# Reading a minibinder interface on a Salmonella YdjC-like protein

The target is the cellobiose phosphotransferase system YdjC-like protein from Salmonella enterica, possibly just one domain of it: MERVLIVNADDFGLSKGQNYGIVEAYRNGVVTSTTALVNGEAIDHAAQLSRELPALGVGMHFVLTLGKPVSEMPGLTRDGLLGKWIWQMAEEDTLPLDEIAHELACQYQRFIDVFGREPTHLDSHHHVHMFPQIFPHRRPLCGAARDCVTY

The starting design is a 78-residue minibinder: GPYALPVDDETIEKIKKALKFLSEHIPFNFKFKLKVVDDNGEVLEKIELERSASPDFDDDTVKEAYRIFSNAIKPVLQ

Here is the predicted structure of the unmutated complex.
């Protein structure tokens, strides 16, 4: 019985320090994959580095709790920013589900625009994928079923 | 795939010990998800190393955290 270890580093694109750290750990044979924050300030830098590392699996780390959304989300943002108040809204059953579905599609398209390819897998920042209102069947939202990996 | 490392039970236990040490001694946010999967892709074990830290860490501090993580784990994988 063969067993394999997958080591995924989260938050590719958050900062240049994050990007360089992940790349160094990959080159040292420890990190095997990463997931990118498409709204991260260093997302273009991350994409540049990934082009030099074609064997590094880059997935999408979708985000509803931090930063500026890709689309307009008046129902979830405060002063144009995402935040952790999503947890309270989930408990109160007040989530703007149409806005969230649109934003996830926009983040997915943003990933493709930046990296030039579909993500190899998908996870989420702060485990927002655990909300059943957002993901009732716990399957990732991606265009290539073969390359999607959840949780 | 290219993002998977063959491992045995002894290596998995050494990795768990190294991760526990790192979680107790590293002051920085690490966000790693480690999965042990079988030949069918079924997840046998999931280990997350995640710590909340101050957002004040600069790029060099974050790079150093990844270097420390890599140096702790790399010998176990050899």
């Amino acid at each position: 019985m063969e067993r394999v270890l997958i080591v995924n580093a989260d938050d590719f694109g958050l900062s240049k320090g994050q990007n360089y750290g992940i790349v160094e750990a990959y080159r040292n044979g420890v990190v095997t994959s990463t997931t990118a924050l498409v709204n991260g300030e260093a997302i273009d830098h991350a994409a540049q580095l990934s082009r030099e590392l074609p064997a590094l699996g880059v997935g999408m780390h979708f985000v509803l709790t931090l930063g500026k959304p890709v689309s307009e989300m008046p129902g979830l943002t405060r002063d144009g920013l995402l935040g952790k108040w999503i947890w309270q809204m989930a408990e109160e059953d007040t989530l703007p589900l149409d806005e969230i579905a649109h934003e996830l599609a926009c983040q997915y398209q943003r990933f493709i625009d930046v990296f030039g390819r579909e993500p190899t897998h998908l996870d989420s920042h702060h485990h927002v994928h655990m909300f059943p209102q957002i993901f009732p069947h716990r399957r990732p939202l991606c265009g290539a079923a073969r390359d999607c990996v959840t949780y | 795939g290219p993002y998977a490392l063959p491992v045995d039970d002894e290596t998995i236990e050494k990795i768990k010990k190294a991760l526990k040490f790192l979680s107790e001694h590293i002051p920085f946010n690490f966000k790693f998800k480690l999965k042990v999967v079988d030949d069918n892709g079924e997840v046998l074990e999931k280990i997350e190393l995640e710590r909340s830290a101050s957002p004040d860490f600069d790029d060099d501090t974050v790079k150093e955290a990844y270097r420390i993580f890599s140096n702790a784990i790399k010998p176990v994988l050899q």

Every structure here is predicted, and every shift in binding is scored by a computational model rather than measured.

The site has two parts. The binder's first two strands form backbone hydrogen bonds along the target's Arg3 to Asp10. Its second helix lies against the target's helical stretch from Lys16 to Asn28 and reaches the loop residue Val30.

Each variant is built on the best design so far, called the template, and compared with it. All changes are to the binder.

## 1. Ala4Trp/Lys35Phe/Arg67His

What do three ring-bearing side chains do to the starting design?

Prediction: Affinity is about the same. In the opening loop, Trp4 rests on the target's Val4, as alanine does. Phe35 keeps the second strand's backbone bond to the target's Ile6 and adds packing against Ile6 and Tyr151. On the second helix, His67 hydrogen-bonds to the target's Glu24, where arginine has no lasting partner. The extra contacts bring no net gain, so the template stays.

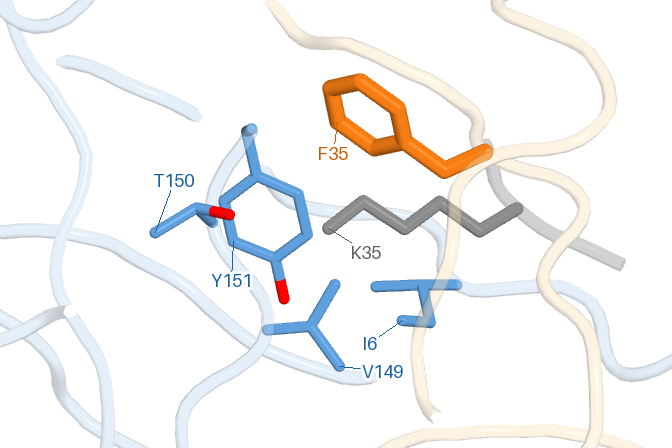
Lys35Phe near the target's Ile6 and Tyr151, with the old side chain gray, the new one orange and target residues blue. Here and below, any dashes link polar atoms that lie close in one sampled model; a bond that most other predictions lack is treated as absent in the text.

## 2. Lys63Val/Tyr66His

How does the second helix respond to two smaller side chains?

Prediction: The pair is predicted to improve binding. Val63 covers the target's Gly17 and Tyr20, as lysine does. His66 gives up tyrosine's hydrogen bond to the target's Gln18 but still lies against Gln18, Gly21 and Ile22.

Farther along, the binder's Arg67 gains a salt bridge to the target's Glu24, and its Ser70 settles against Asn28 and Val30. Glycines leave a flat patch on a helix, so smaller partners may let the two helices fit more closely. Neither change is tested alone, and both enter the template.

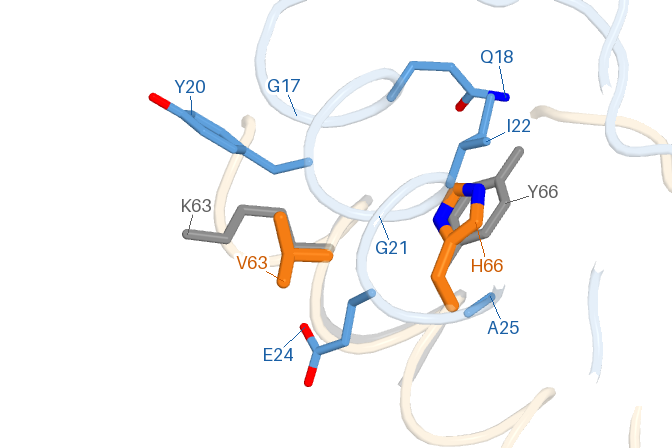
Lys63Val and Tyr66His beside the target's Gly17, Gln18, Tyr20, Gly21 and Ile22.

## 3. Leu5Ile/Lys33Glu/Phe69Asn

What follows from an isomer swap, a charge reversal and a polar replacement for a ring?

Prediction: Affinity is far lower, and no reliable bound structure emerges. In the template, Lys33 on the second strand forms salt bridges with the target's Asp10 and Asp123, which would probably repel glutamate. Phe69 on the second helix covers the target's Val7 and Val30, a nonpolar patch poorly suited to asparagine. Leu5 pairs its backbone with the target's Leu5. Any of the changes could contribute, and none is kept.

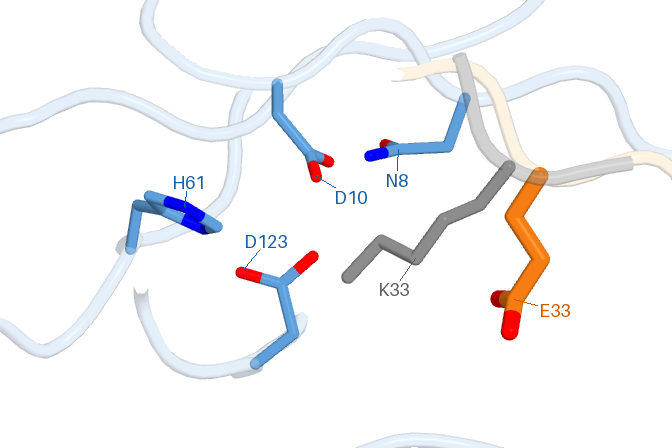
Lys33Glu near the target's Asn8, Asp10, His61 and Asp123.

## 4. Leu34Ile/Glu48Asn

Does it matter if one strand residue branches differently and another loses its charge?

Prediction: Binding hardly changes. Ile34 on the second strand meets the target's Leu5 and Val7 just as leucine does, offering similar nonpolar bulk. On the third strand, Glu48 only grazes the target's His127, and Asn48 has no consistent partner, so little seems to be at stake there. The template is retained.

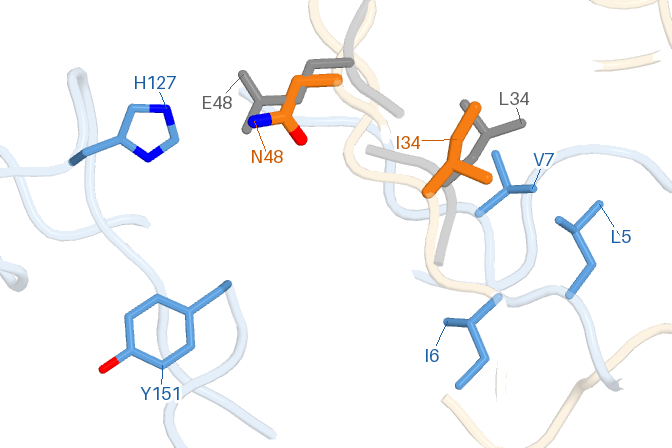
Leu34Ile and Glu48Asn with the target's Leu5, Val7 and His127.

## 5. Val7Ile/Phe30Gln/Phe69Gln

What happens when a valine grows and two phenylalanines become glutamines?

Prediction: This set is predicted to impair binding severely, leaving the binder's placement uncertain. The template's Val7, on the first strand, pairs with the target's Arg3 and nestles against Arg3, Val4 and Leu5, where extra bulk might not fit. Phe30 is a loop residue without a regular target contact, though it could support the binder's fold.

Gln69 again puts a polar group where a ring covers the target's Val7 and Val30. That makes it a suspect, without isolating it. The variant is dropped.

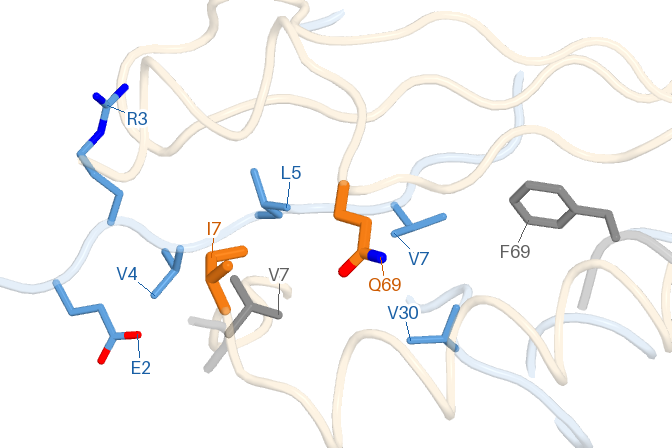
Val7Ile and Phe69Gln with the target's Arg3, Val4, Leu5, Val7 and Val30.

## 6. Val36Asp/Asp39His

What comes of adding an acid to the second strand and removing one from the following loop?

Prediction: Affinity stays roughly level. Asp36 adds a salt bridge to valine's packing against the target's Arg3. His39 hydrogen-bonds to the target's Glu2, relieving a close approach of like charges.

However, the binder shifts. Its Leu49 gains a backbone bond to the target's Asn8, while Lys31 loses Asp10, Phe32 loses Ala9, and Glu48 moves near the target's acidic Asp10 and Asp123. The gains and costs plausibly cancel, and the template stands.

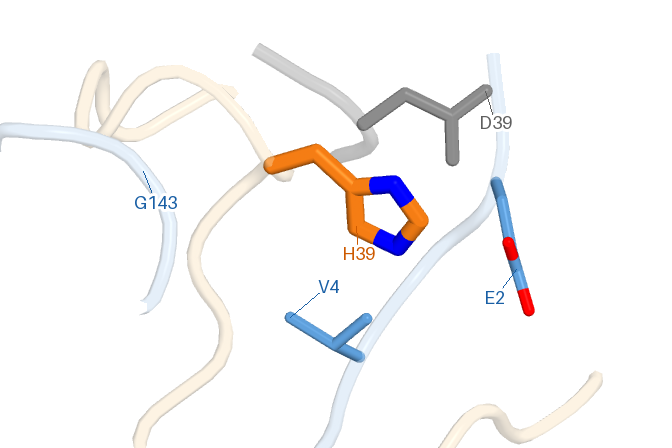
Asp39His near the target's Glu2 and Val4, with the old binder superimposed on the new pose.

## 7. Leu34Asn/Arg67Asp

How does the design fare with an amide on the second strand and an acid on the second helix?

Prediction: Affinity falls steeply, and the complex cannot be modelled with confidence. Leu34 normally lies against the target's Leu5 and Val7. Isoleucine can do that job, but asparagine would probably bury a polar group without a partner. Asp67 would replace the salt bridge to the target's Glu24 with like charges. Either could explain the loss, and both are discarded.

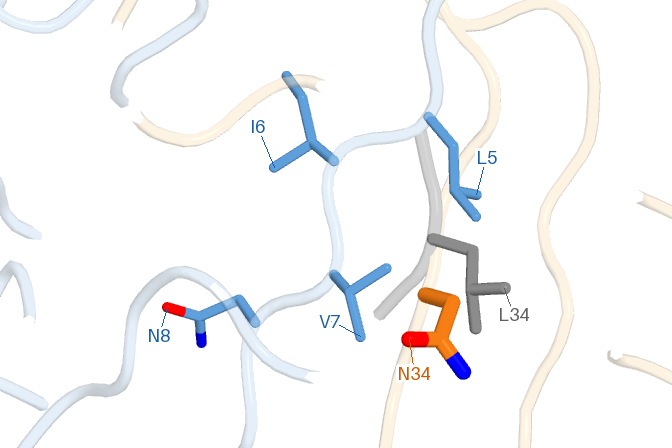
Leu34Asn beside the target's Leu5, Ile6, Val7 and Asn8.

## 8. Lys74Arg

Does the choice of basic residue matter near the end of the second helix?

Prediction: Binding is essentially unchanged. Both side chains lie against the target's Asn28 and hydrogen-bond to it. Each is long, flexible and able to donate hydrogen bonds, which may be why they are interchangeable here. The template keeps lysine.

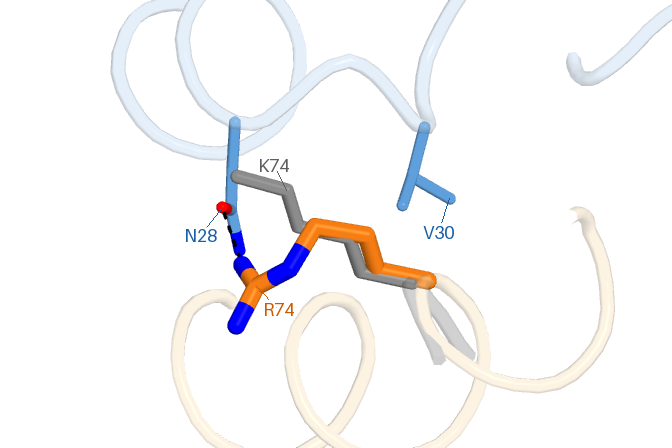
Lys74Arg near the target's Asn28 and Val30.

## 9. Pro2Gly/Asn29Gly/Val37Leu

What do two loop glycines and a longer strand residue bring?

Prediction: Affinity is higher. Leu37 preserves the second strand's backbone bond to the target's Val4 and touches both Val4 and Ile6, whereas the template's valine reaches only Val4. Gly2 brushes the target around Thr32 and Ser33, where proline has no stable contact, and Gly29 gives up asparagine's faint touch on Gln18.

Elsewhere, the binder's Ile12 meets the target's Arg3, and Pro55 meets Leu14. The binder's Val7 loses contact with Val4, and its Asp39 eases away from the like-charged Glu2. Fuller nonpolar packing and more flexible loops may both help, but their shares cannot be separated. This variant becomes the template.

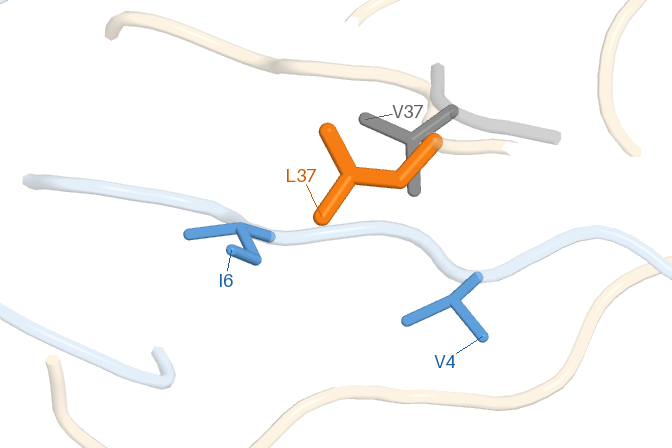
Val37Leu against the target's Val4 and Ile6.

## 10. Asp59Thr

What if the acid early in the second helix becomes a neutral hydroxyl residue?

Prediction: There is no appreciable change in affinity. Asp59 lies against the target's Lys16 and Gly17 and hydrogen-bonds to the Gly17 backbone. Thr59 retains only the packing on Gly17. The lost interactions apparently add little on balance, perhaps because water competes for them. Aspartate stays in the template.

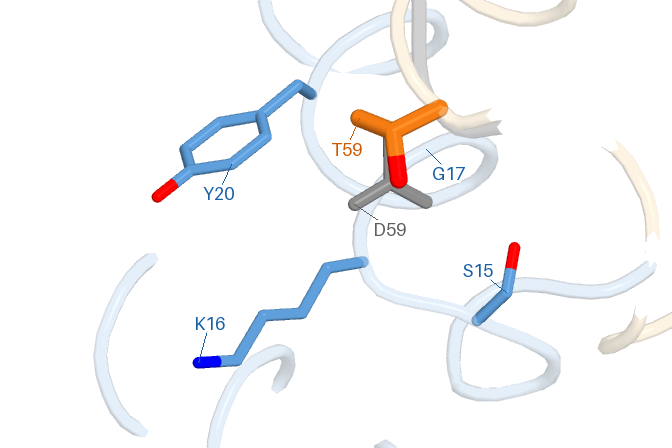
Asp59Thr beside the target's Lys16 and Gly17.

## 11. Leu5Gln/Lys14Arg/Lys74Asn

What is the effect of two new amides and an exchange of basic residues?

Prediction: The combination is predicted to impair binding greatly. Gln5 keeps the first strand's backbone bond to the target's Leu5 but loses leucine's packing on Thr32. Position 14, on the first helix, makes no sustained target contact in either form, and Asn74 preserves lysine's interactions with the target's Asn28.

The binder also loses the contact from Ala4 to the target's Val4 and the hydrogen bond from Ser70 to Asn28, while Lys35 picks up Val149. Losing nonpolar bulk at position 5 is a plausible cause, though unproven. The template is unchanged.

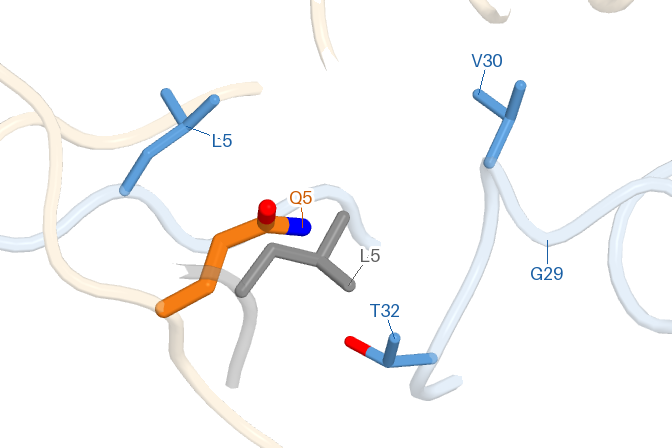
Leu5Gln near the target's Leu5, Val30 and Thr32.

## 12. Asn71Pro/Ile73Met

How does the second helix take a proline and a methionine?

Prediction: Affinity drops sharply, with no dependable binding geometry. In the template, Asn71 hydrogen-bonds to the target's Asn28, and Ile73 rests on Val30. Proline cannot supply that side-chain bond and lacks the backbone NH that a helix relies on, so it may distort this whole segment. Methionine remains nonpolar but differs in shape, and its own effect is unknown. Neither is carried forward.

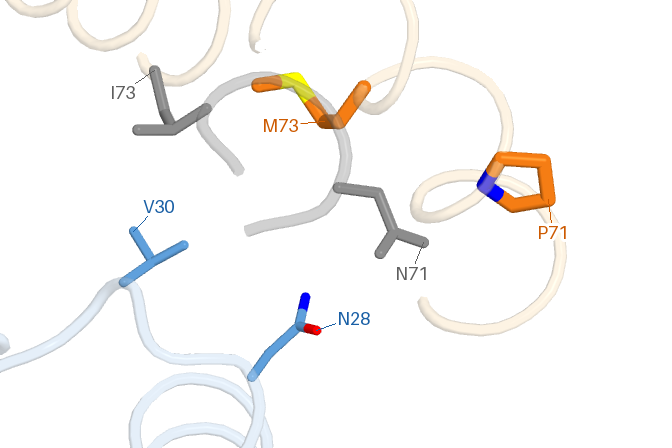
Asn71Pro and Ile73Met near the target's Asn28 and Val30, with the variant superimposed on the earlier design's pose.

## 13. Lys31Arg

What does arginine offer at the start of the second strand?

Prediction: Affinity remains about where it is. Arg31 keeps lysine's backbone bond and packing with the target's Asp10, and adds a salt bridge to Asp11 and contact with His125. Charged groups must shed water to pair, which may offset the benefit. Lysine remains in the template.

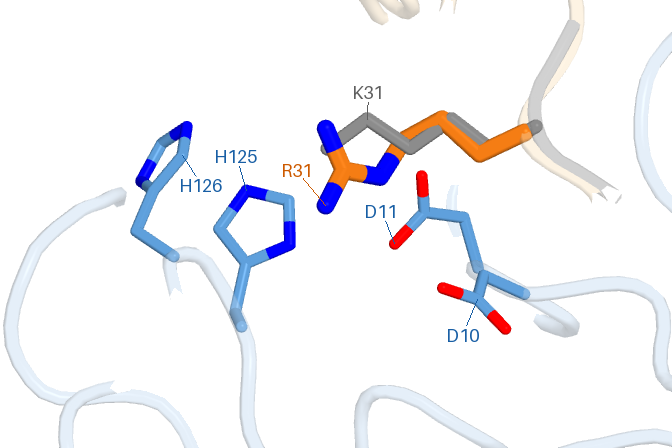
Lys31Arg near the target's Asp10, Asp11 and His125.

## 14. Gly1Glu/Phe69Tyr

What happens with an acid at the binder's N-terminus and a hydroxyl on the ring at position 69?

Prediction: Affinity is much lower. Glu1 loses glycine's glancing contacts around the target's Thr32 and Ser33. Tyr69 has no persistent target contact, whereas phenylalanine covers Val7 and Val30. Along the same helix, Val62 loses its packing on the target's Gln18, and Ser70 its hydrogen bond to Asn28.

A hydroxyl may be hard to accommodate against those valines, disturbing the helix. That fits the earlier polar replacements at 69, although each has companion changes. The variant is set aside.

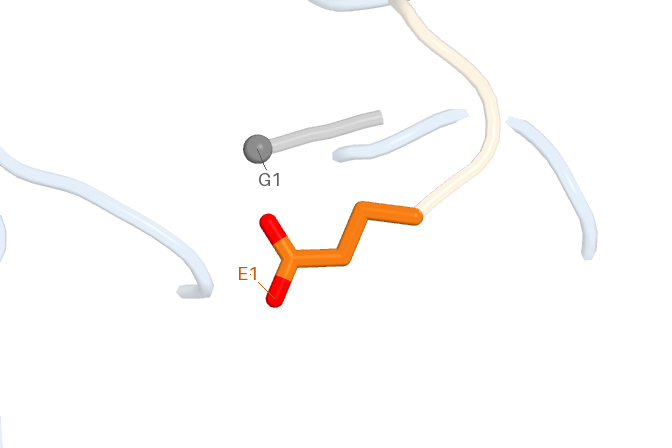
Gly1Glu, with the old binder superimposed on the new pose and no target residue close enough to draw.

## 15. Asp39Glu

Does lengthening a loop acid by one carbon make a difference?

Prediction: This change is predicted to improve binding. Asp39 only skims the target's Glu2, and Glu39 has no regular target contact. The longer side chain might hold its charge farther from Glu2, but the contacts do not really explain the gain. Glu39 joins the template.

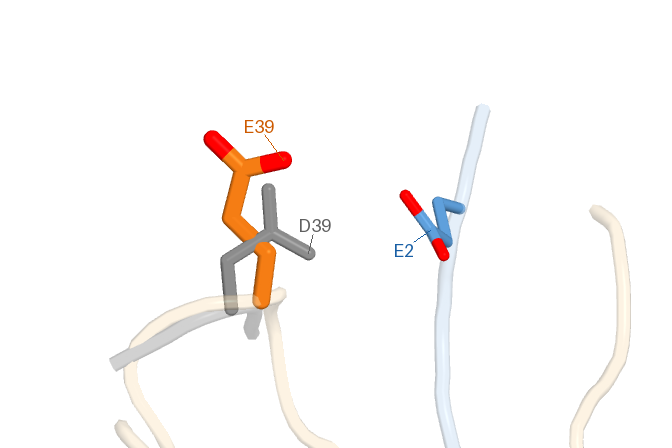
Asp39Glu near the target's Glu2.

## 16. Ala4Pro/Lys31Arg

How does arginine at 31 fare alongside a proline in the opening loop?

Prediction: Affinity is lower. Pro4 still touches the target's Val4, but the neighbouring Tyr3 loses its packing on the target's Tyr26 and Thr32. Arg31 keeps the backbone bond and packing with the target's Asp10 and adds a salt bridge to it, while the binder's Lys74 gains contact with Val30.

Lys31Arg alone makes little difference on the previous template, so proline is the likelier cause. Its constrained backbone may pull Tyr3 out of place. The template is kept.

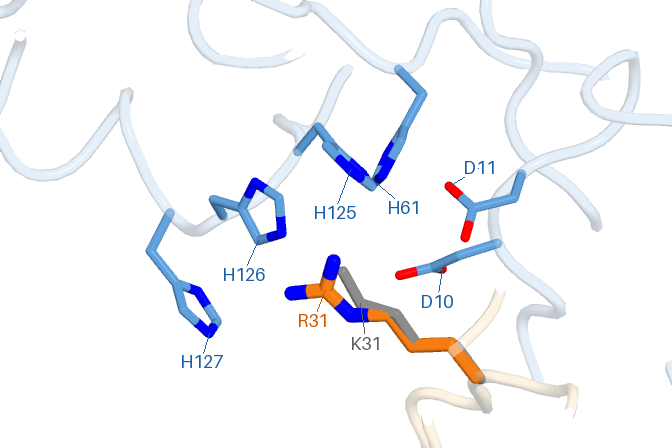
Lys31Arg near the target's Asp10, Asp11 and His125.

## What the predictions favor

The best design overall is variant 15, which carries Pro2Gly/Asn29Gly/Val37Leu/Asp39Glu/Lys63Val/Tyr66His. Its interface is modelled with confidence, and its predicted affinity is far higher than that of the start.

Final sequence: GGYALPVDDETIEKIKKALKFLSEHIPFGFKFKLKVLDENGEVLEKIELERSASPDFDDDTVVEAHRIFSNAIKPVLQ

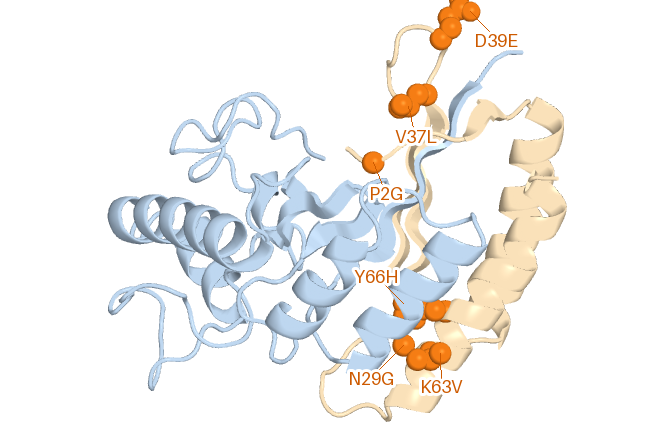
The final complex, with the target pale blue, the binder pale orange and side chains that differ from the start shown as orange spheres.

The predictions favor a binder that pairs its backbone with the target's Arg3 to Asp10, through positions 5, 7, 31, 33, 35 and 37, and covers the nonpolar side chains there. Leu5, Val7, leucine or isoleucine at 34, and Leu37 suit this role. On the second helix, they favor compact Val63 and His66 over the target's Gly17 and Gly21, Phe69 on Val7 and Val30, and nonpolar Ile73 and Leu77 beside Val30.

Around this core, the preferred design sets the binder's Lys33 against the target's Asp10 and Asp123, Arg67 against Glu24, and Asp9 against Arg3. Ser70, Asn71 and a lysine or arginine at 74 offer hydrogen bonds to the target's Asn28. Glutamate is favored over aspartate at 39, while the changes tried at 31 and 59 make little difference alone.

The predictions argue against polar replacements at 5, 34 and 69, acids at 33 and 67, and prolines at 4 and 71. These warnings are inferences from combined changes, as is the case for Leu37, Val63 and His66. An added salt bridge or hydrogen bond does not by itself ensure higher predicted affinity, so judge each change by how the whole interface responds.